# Fitting a helical minibinder to a YaeQ family protein

This site on a YaeQ family protein poses a problem of mixed chemistry. Its strands and loops display hydrophobic side chains right beside acidic and neutral polar ones. A binder has to cover the greasy groups while offering the polar ones a substitute for the water they lose.

Target sequence: MALTATVRRAELQISDMDRGYYANHSLTLAQHPSETDERLMVRLLAFALFADDRLEFGRGLSNDDEPDLWRRDYTGDPDLWIDLGQPDESRVRKACNRSREAVVIGYGGQATETWWKKQANALGRQRNLRVLELDSQATEALGALIQRGMRFDVIIQDGEVQMLADQGNVTLTPIVRQAPAE

Starting binder sequence: MKEKLKKAFIAIEKELAPIDPRLGKLAYRLRVDVLASDDKEEMKSIIESIISVLSRIGVDSSKFEKLLKALN

Predicted starting complex, target first:
């Protein structure tokens, strides 16, 4: 039985020194009952990594036509498409065909490593694809920080991300498995 | 205004580096970026960043709070 979503509010004070991006974002996220705390917090981390005034969350886990996060131009065409987890090849091809740049952010430890081992050759053909992998202990720790209302200082420097909150801190360096072709 | 920001950031960098070298590096980078910025809203965001971090670790942020008000 599907229950109503839990509303999560997050304030992110972002200092991304690698991009020279400094902004505060006040976000409201709907956590569907089937969405784990870890996945919701990975959505928040993904927002911080690619933060932009036009970056938005997609509507949900089961929507084939929408990513987990995206940025769209004024015509509504995606210029950034971000999927989390282990999307299959068909899903990744769709993202790469529909958007100027596509990103997969893998998490979940061994499942992500197995997924990457199987997919690397096929995904390597996609010239506009970035594949990042997040350490599973870090994403599990991040999930444990979830609250109904949250405030994070996010510091990004030299590829390292620090998510700092009153209830705890998580530091990680995303592994770049694939970068877009020049 | 930027001379006061420079002095405040230099002082806080010296205070933070022994506590956590990563926070010292943050203060250094924020100083560089705030002094290079011609965008008042970017400058405010940078000052808000250091205030938030200082408050979290219990370090006095009052100099930066005064400088933030001066930009409004």
């Amino acid at each position: 039985m599907a229950l109503t979503a839990t509303v999560r509010r997050a304030e992110l004070q972002i200092s991304d020194m690698d991009r020279g991006y400094y902004a505060n974002h006040s976000l409201t996220l709907a956590q569907h009952p089937s969405e784990t705390d870890e996945r919701l917090m990975v959505r928040l981390l993904a927002f911080a990594l690619f933060a932009d005034d036009r970056l938005e969350f997609g509507r949900g886990l089961s929507n084939d036509d929408e990513p987990d996060l995206w940025r769209r131009d004024y015509t509504g065409d995606p210029d950034l498409w971000i999927d989390l987890g282990q999307p299959d090849e068909s899903r990744v091809r769709k993202a790469c065909n529909r958007s100027r740049e596509a990103v997969v952010i893998g998490y979940g430890g061994q499942a992500t490593e197995t997924w990457w081992k199987k997919q690397a050759n096929a995904l390597g053909r996609q010239r506009n694809l970035r594949v990042l992998e997040l350490d599973s202990q870090a994403t599990e720790a991040l999930g444990a920080l979830i609250q109904r209302g949250m405030r994070f200082d996010v510091i990004i420097q030299d590829g390292e991300v620090q998510m700092l909150a009153d209830q705890g801190n998580v530091t990680l360096t995303p592994i770049v498995r694939q970068a877009p072709a020049e | 205004m930027k001379e006061k920001l420079k002095k405040a950031f230099i002082a806080i960098e010296k205070e933070l580096a022994p506590i956590d070298p990563r926070l010292g590096k943050l203060a250094y980078r924020l100083r560089v970026d705030v002094l290079a910025s011609d965008d008042k809203e970017e400058m405010k965001s940078i000052i808000e960043s250091i205030i938030s971090v200082l408050s979290r670790i219990g370090v006095d942020s009052s100099k930066f709070e005064k400088l933030l008000k001066a930009l409004n």

The binder's helix 2 lies against target residues M17, Y22 and I155 and reaches Q157, D158 and Q162. Helix 3 runs from the target's Y22 past Q13 and S15 to D153 and D166. Every structure and effect on binding described here comes from computation, not experiment. Each step mutates the parent, meaning the best design so far, and is compared with it.

## Step 1: R29E

On helix 2, R29 rests against target M17 and hydrogen bonds to its backbone. What happens when glutamate takes its place?

Result: The variant is predicted to bind worse, and the parent stays. No reliable pose emerges, but glutamate cannot donate the hydrogen bond, and target D18 and D158 may repel it.

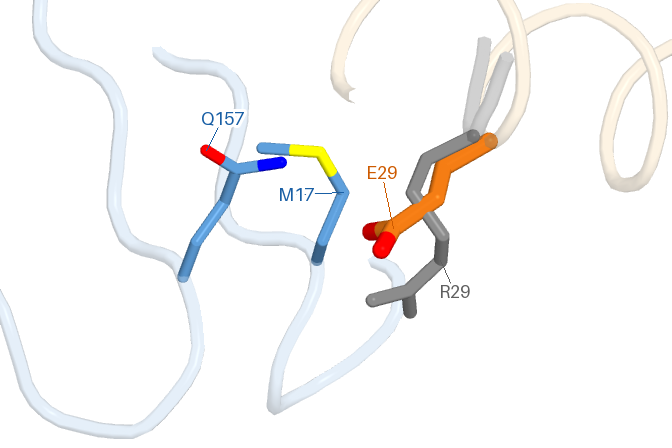
R29E near target M17 and Q157, with the old side chain in gray, the new one in orange and target residues in blue. Here and below, any dashes link polar atoms that lie close in one sampled model; only those that persist from model to model count as bonds in the text.

## Step 2: R22K

R22, also on helix 2, lies against target Q162 and hydrogen bonds to it. How does lysine compare?

Result: Predicted binding is about the same, so R22 stays. K22 forms a salt bridge with target E160, which may make up for the lost Q162 contact.

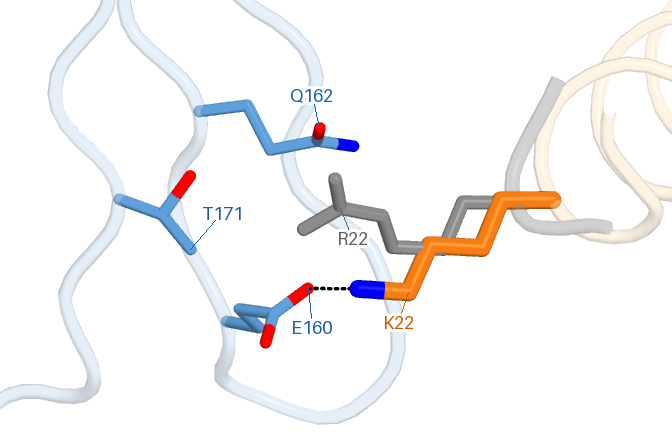
R22K beside target E160, Q162 and T171.

## Step 3: R56E

From helix 3, R56 forms salt bridges with target D153 and D166, leans on L164 and A165, and hydrogen bonds to the L164 backbone. What does reversing its charge do?

Result: The mutant is predicted to bind far worse and is dropped. It cannot be placed on the target with confidence. The likely cause is repulsion from the aspartates that arginine attracts.

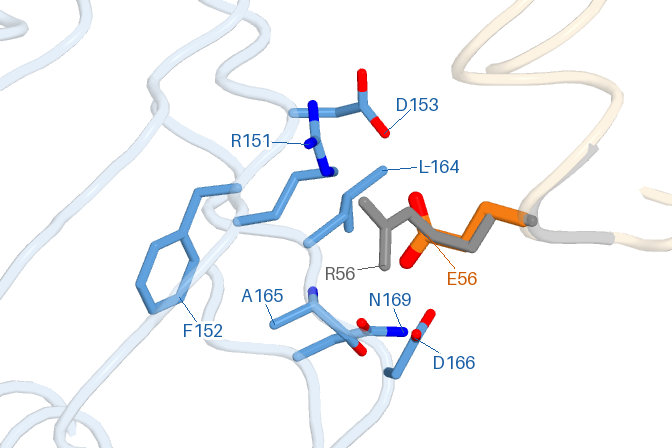
R56E laid onto the parent's pose, near target D153, L164, A165 and D166.

## Step 4: L26F

L26 on helix 2 touches the hydrophobic target residues M17 and I155. How does an aromatic ring fare here?

Result: This design is predicted to bind far better and becomes the parent. F26 keeps those contacts and extends to target S15, suggesting that the broad ring fills space leucine leaves open. Elsewhere, binder R29 gains salt bridges with target D18 and D158, and binder R56 hydrogen bonds to the backbone of target R151. Binder R22 loses its hydrogen bond to target Q162.

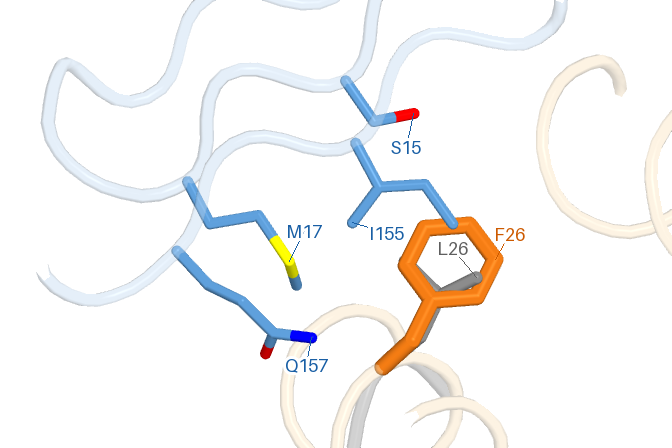
L26F with target S15, M17, I155 and Q157.

## Step 5: S49Y

The hydroxyl of S49, on helix 3, hydrogen bonds to target Q13 and S15. What if the hydroxyl is carried on a tyrosine ring?

Result: Predicted binding is far worse, and S49 remains. The variant's pose is uncertain. Tyrosine holds its hydroxyl much farther from the helix and probably needs more room than the facing strand allows.

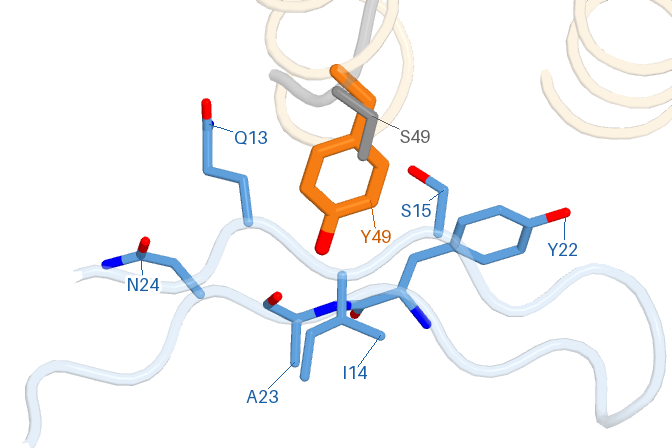
S49Y near target Q13, I14, S15 and Y22.

## Step 6: F26H

The parent's F26 covers target S15, M17 and I155. What follows when histidine supplies the ring?

Result: The histidine variant is predicted to bind far worse, so F26 is kept. H26 still meets target M17 and I155 but no longer S15. Aromaticity alone seems insufficient, since this smaller, polar ring covers less surface and likely costs more to remove from water.

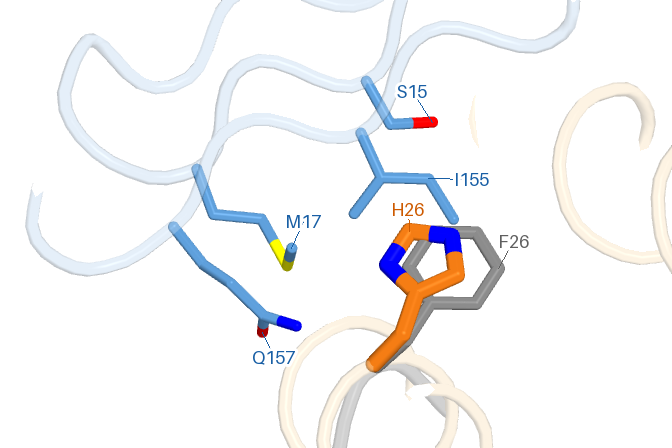
F26H facing target S15, M17, I155 and Q157.

## Step 7: K25R/S49F

K25 on helix 2 lies along target Q157 and pairs with D158, while binder S49 hydrogen bonds to target Q13 and S15. What do arginine at 25 and phenylalanine at 49 do together?

Result: The double mutant is predicted to bind far worse, and neither mutation is kept. R25 reproduces the lysine's contacts. F49 replaces the serine's hydrogen bonds with packing against target Q13, I14, S15, Y22 and A23. Binder S45 and I46 lose hold of target Y22, although binder D20 and V53 gain contacts with target Q162 and I155, respectively. Suspicion falls on F49, but this step cannot separate the mutations.

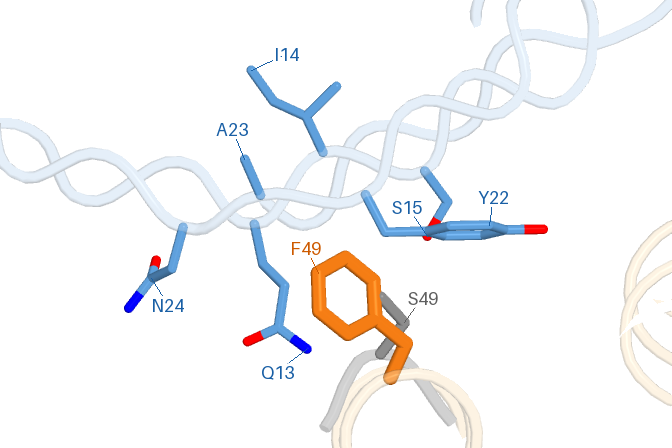
S49F in the K25R/S49F variant, with target Q13, S15, Y22 and A23.

## Step 8: S49F

With K25 left alone, what does phenylalanine do in place of S49, the hydrogen bond partner of target Q13 and S15?

Result: Binding is again predicted to be far worse, so S49F suffices for a large loss and the parent stands. F49 touches the same target residues as before, and the D20 and V53 contacts reappear. Binder R29 and S45 lose their hydrogen bonds to the backbones of target M17 and Y22, and binder D33 stops packing against that tyrosine. As with S49Y, a bulky ring probably disturbs a close polar fit.

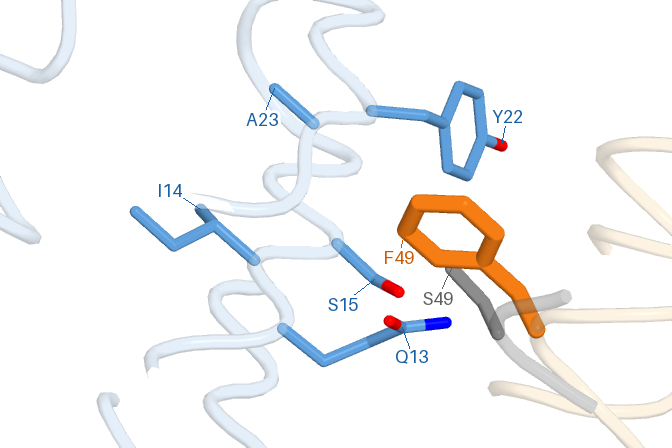
S49F alone, with target Q13, I14, S15, Y22 and A23.

## Step 9: S45K

S45 on helix 3 touches target Y22 and hydrogen bonds to its backbone. What is the effect of a long, positively charged lysine?

Result: The variant is predicted to bind better, and K45 is carried forward. It lies against target Y22 without the hydrogen bond, so the contacts do not readily explain the gain. Its methylene chain may cover the ring more fully, or its charge may suit the acidic site.

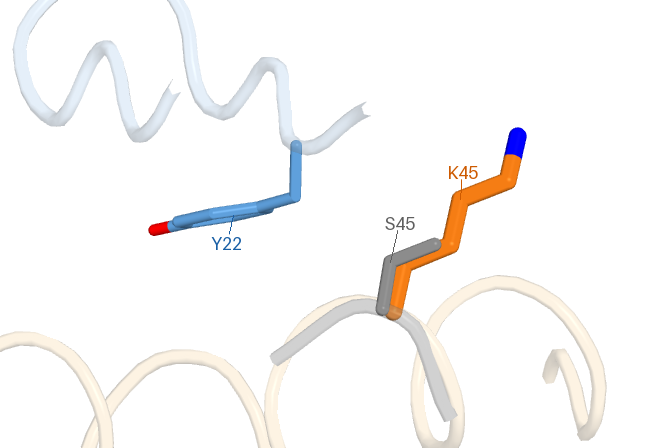
S45K next to target Y22.

## Step 10: E42Y/E48V

On helix 3, E42 only grazes target G20, and E48 is just as marginal at target Q13. What happens when they become tyrosine and valine?

Result: Together they give better predicted binding and form the new parent. Y42 settles against target G20 and Y22 and hydrogen bonds to the G20 backbone, while V48 hardly reaches target Q13. The tyrosine is a plausible contributor, but shedding negative charge could also help, and the gain can be assigned only to the pair.

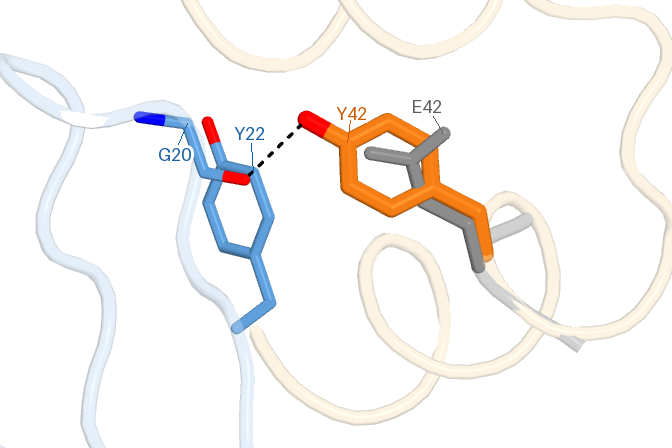
E42Y in the E42Y/E48V variant, with target G20 and Y22.

## Step 11: R29K/V48A

Binder R29 now pairs with target D18 and D158 as well as touching M17 and bonding to its backbone. Binder V48 skims target Q13. What comes of shortening both side chains?

Result: Predicted binding is essentially unchanged, and the parent is retained. K29 keeps the M17 packing and the D158 salt bridge, while A48 makes no lasting contact. Taken with R29E, this suggests that positive charge matters more at 29 than arginine's particular hydrogen bonds.

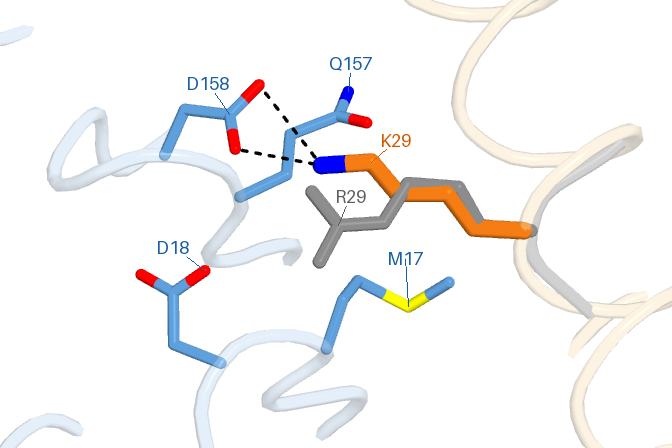
R29K in the R29K/V48A variant, with target M17, D18, Q157 and D158.

## Step 12: R22A/S52Y

Binder R22 touches target Q162, hydrogen bonds to T171, and bonds through its own backbone to Q157. S52 on helix 3 hydrogen bonds to target R151 and D153. What if the first shrinks to alanine and the second grows to tyrosine?

Result: This combination is predicted to bind worse and is set aside. A22 retains only the backbone bond. Y52 gives up the serine's partners to lean on target Q13, which loses its hydrogen bond with binder S49. Lost polar contacts at either position could be responsible.

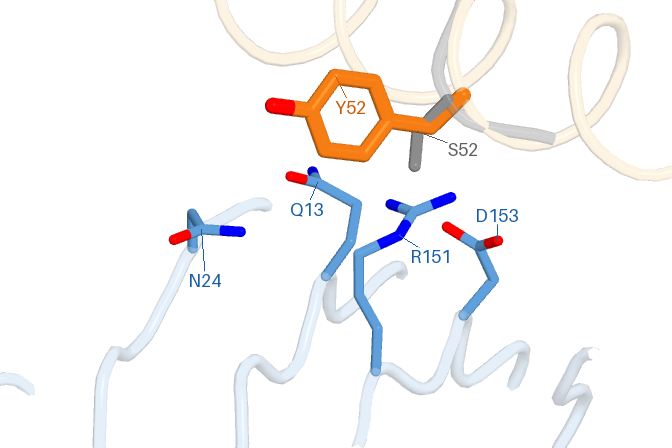
S52Y in the R22A/S52Y variant, with target Q13, N24, R151 and D153.

## Step 13: L23Y

L23 on helix 2 makes only glancing contact with target I155. What does the longer reach of tyrosine change?

Result: Modelled binding stays about level, and L23 is kept. Y23 rests on target L164, but the added packing may be too peripheral to matter.

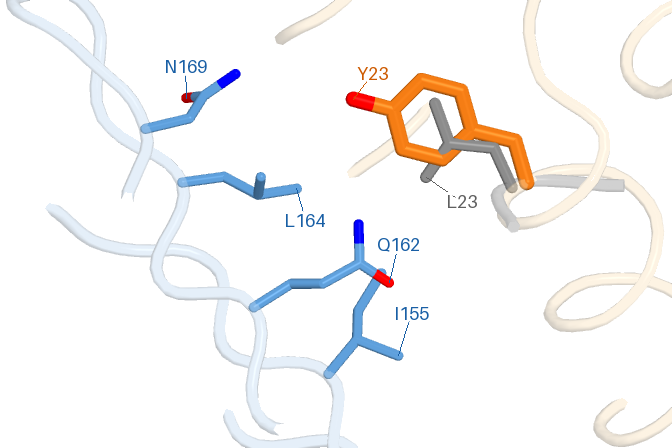
L23Y near target I155, Q162 and L164.

## Step 14: R56Q

Binder R56 pairs with target D153 and D166, lies on L164 and A165, and bonds to the R151 and L164 backbones. It also sits close to the positive charge of target R151. How does neutral glutamine compare?

Result: Worse binding is predicted, so R56 stays. Q56 packs against target D153, L164 and A165 and hydrogen bonds to D153 and the L164 and D166 backbones. Binder V53 gains contacts, while binder D33 loses its packing on target Y22 and binder S49 its bond to target Q13. The salt bridges apparently outweigh any repulsion from R151.

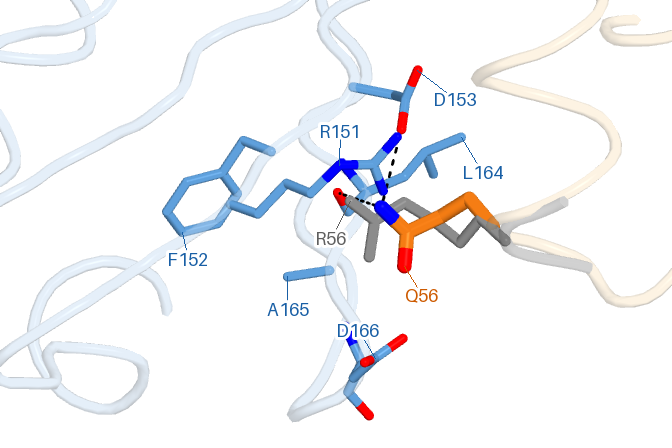
R56Q among target R151, D153, L164, A165 and D166.

## Step 15: F26I

Binder F26 spans target S15, M17 and I155. What happens with isoleucine, a branched aliphatic side chain?

Result: The mutant is predicted to bind worse, and F26 remains. Like leucine and histidine, I26 reaches target M17 and I155 but misses S15. Binder R22 also loses contacts with target Q157 and Q162, and binder S49 its bond to target Q13. The position seems to need both breadth and hydrophobicity.

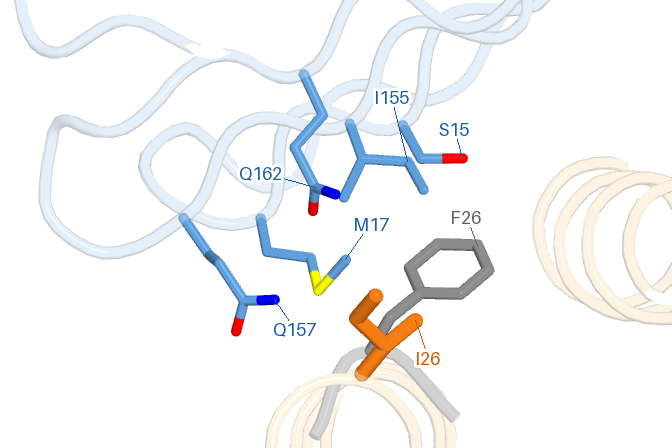
F26I with target S15, M17, I155 and Q157.

## Step 16: D33L

D33 on helix 2 sits against target Y22 and hydrogen bonds to it. What does nonpolar leucine do there?

Result: There is little change in predicted binding, and D33 is retained. L33 only brushes target M17 and Y22, and binder L30 slips off that tyrosine. Binder R29 trades its bonds to target M17 and D18 for one to Q157, while binder D20 and R22 gain contacts with target Q162 and T171, respectively. These shifts may roughly cancel.

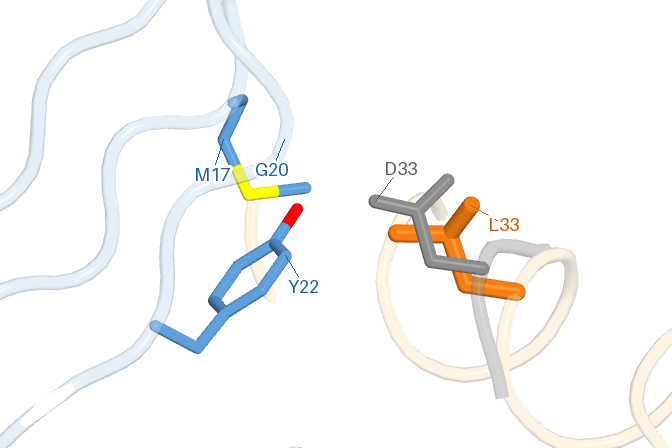
D33L near target M17, G20 and Y22.

## Step 17: R56F

Binder R56 combines salt bridges to target D153 and D166 with backbone hydrogen bonds and packing on L164 and A165. How does a hydrophobic ring fare in its place?

Result: Phenylalanine gives worse predicted binding, and the parent holds. F56 keeps the packing but none of the polar contacts, and binder S49 loses its bond to target Q13. As with glutamate and glutamine, the missing positive charge is the likely reason.

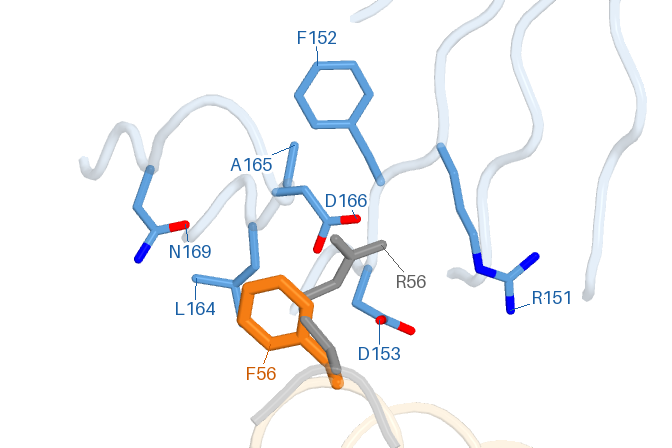
R56F beside target D153, L164, A165 and D166.

## The resulting design

The best design is the parent formed in step 10. It carries L26F/E42Y/S45K/E48V, has a confidently modelled interface, and is predicted to bind far better than the start.

Final sequence: MKEKLKKAFIAIEKELAPIDPRLGKFAYRLRVDVLASDDKEYMKKIIVSIISVLSRIGVDSSKFEKLLKALN

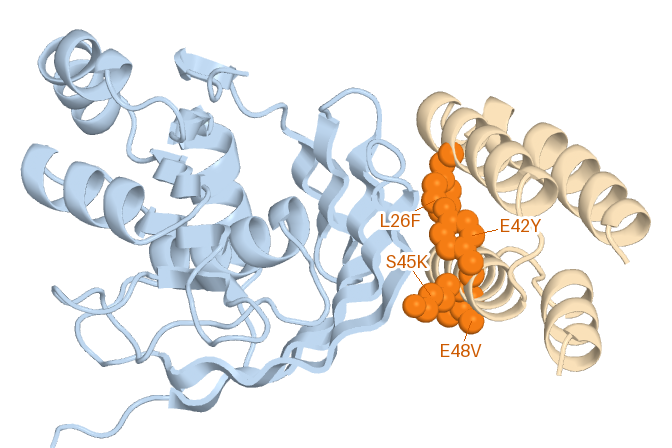
The whole final complex, with the target in pale blue, the binder in pale orange and the L26F/E42Y/S45K/E48V side chains as orange spheres.

## What this target wants

The predictions favor a large hydrophobic ring at binder position 26, with phenylalanine covering target S15, M17 and I155. They favor a small hydrogen bonding serine at 49, opposite target Q13 and S15, and arginine at 56 to pair with target D153 and D166.

Around that core, they favor a positive side chain at 29 near target D158, lysine at 45 against target Y22, and Y42 together with V48. Binder positions 23 and 33 tolerate the substitutions tried, and 22 accepts lysine.

The predictions argue against acids at 29 or 56, neutral replacements at 56, smaller or more polar residues at 26, and the R22A/S52Y pair. They also disfavor bulky rings at 49, even one that touches more of the target than serine does.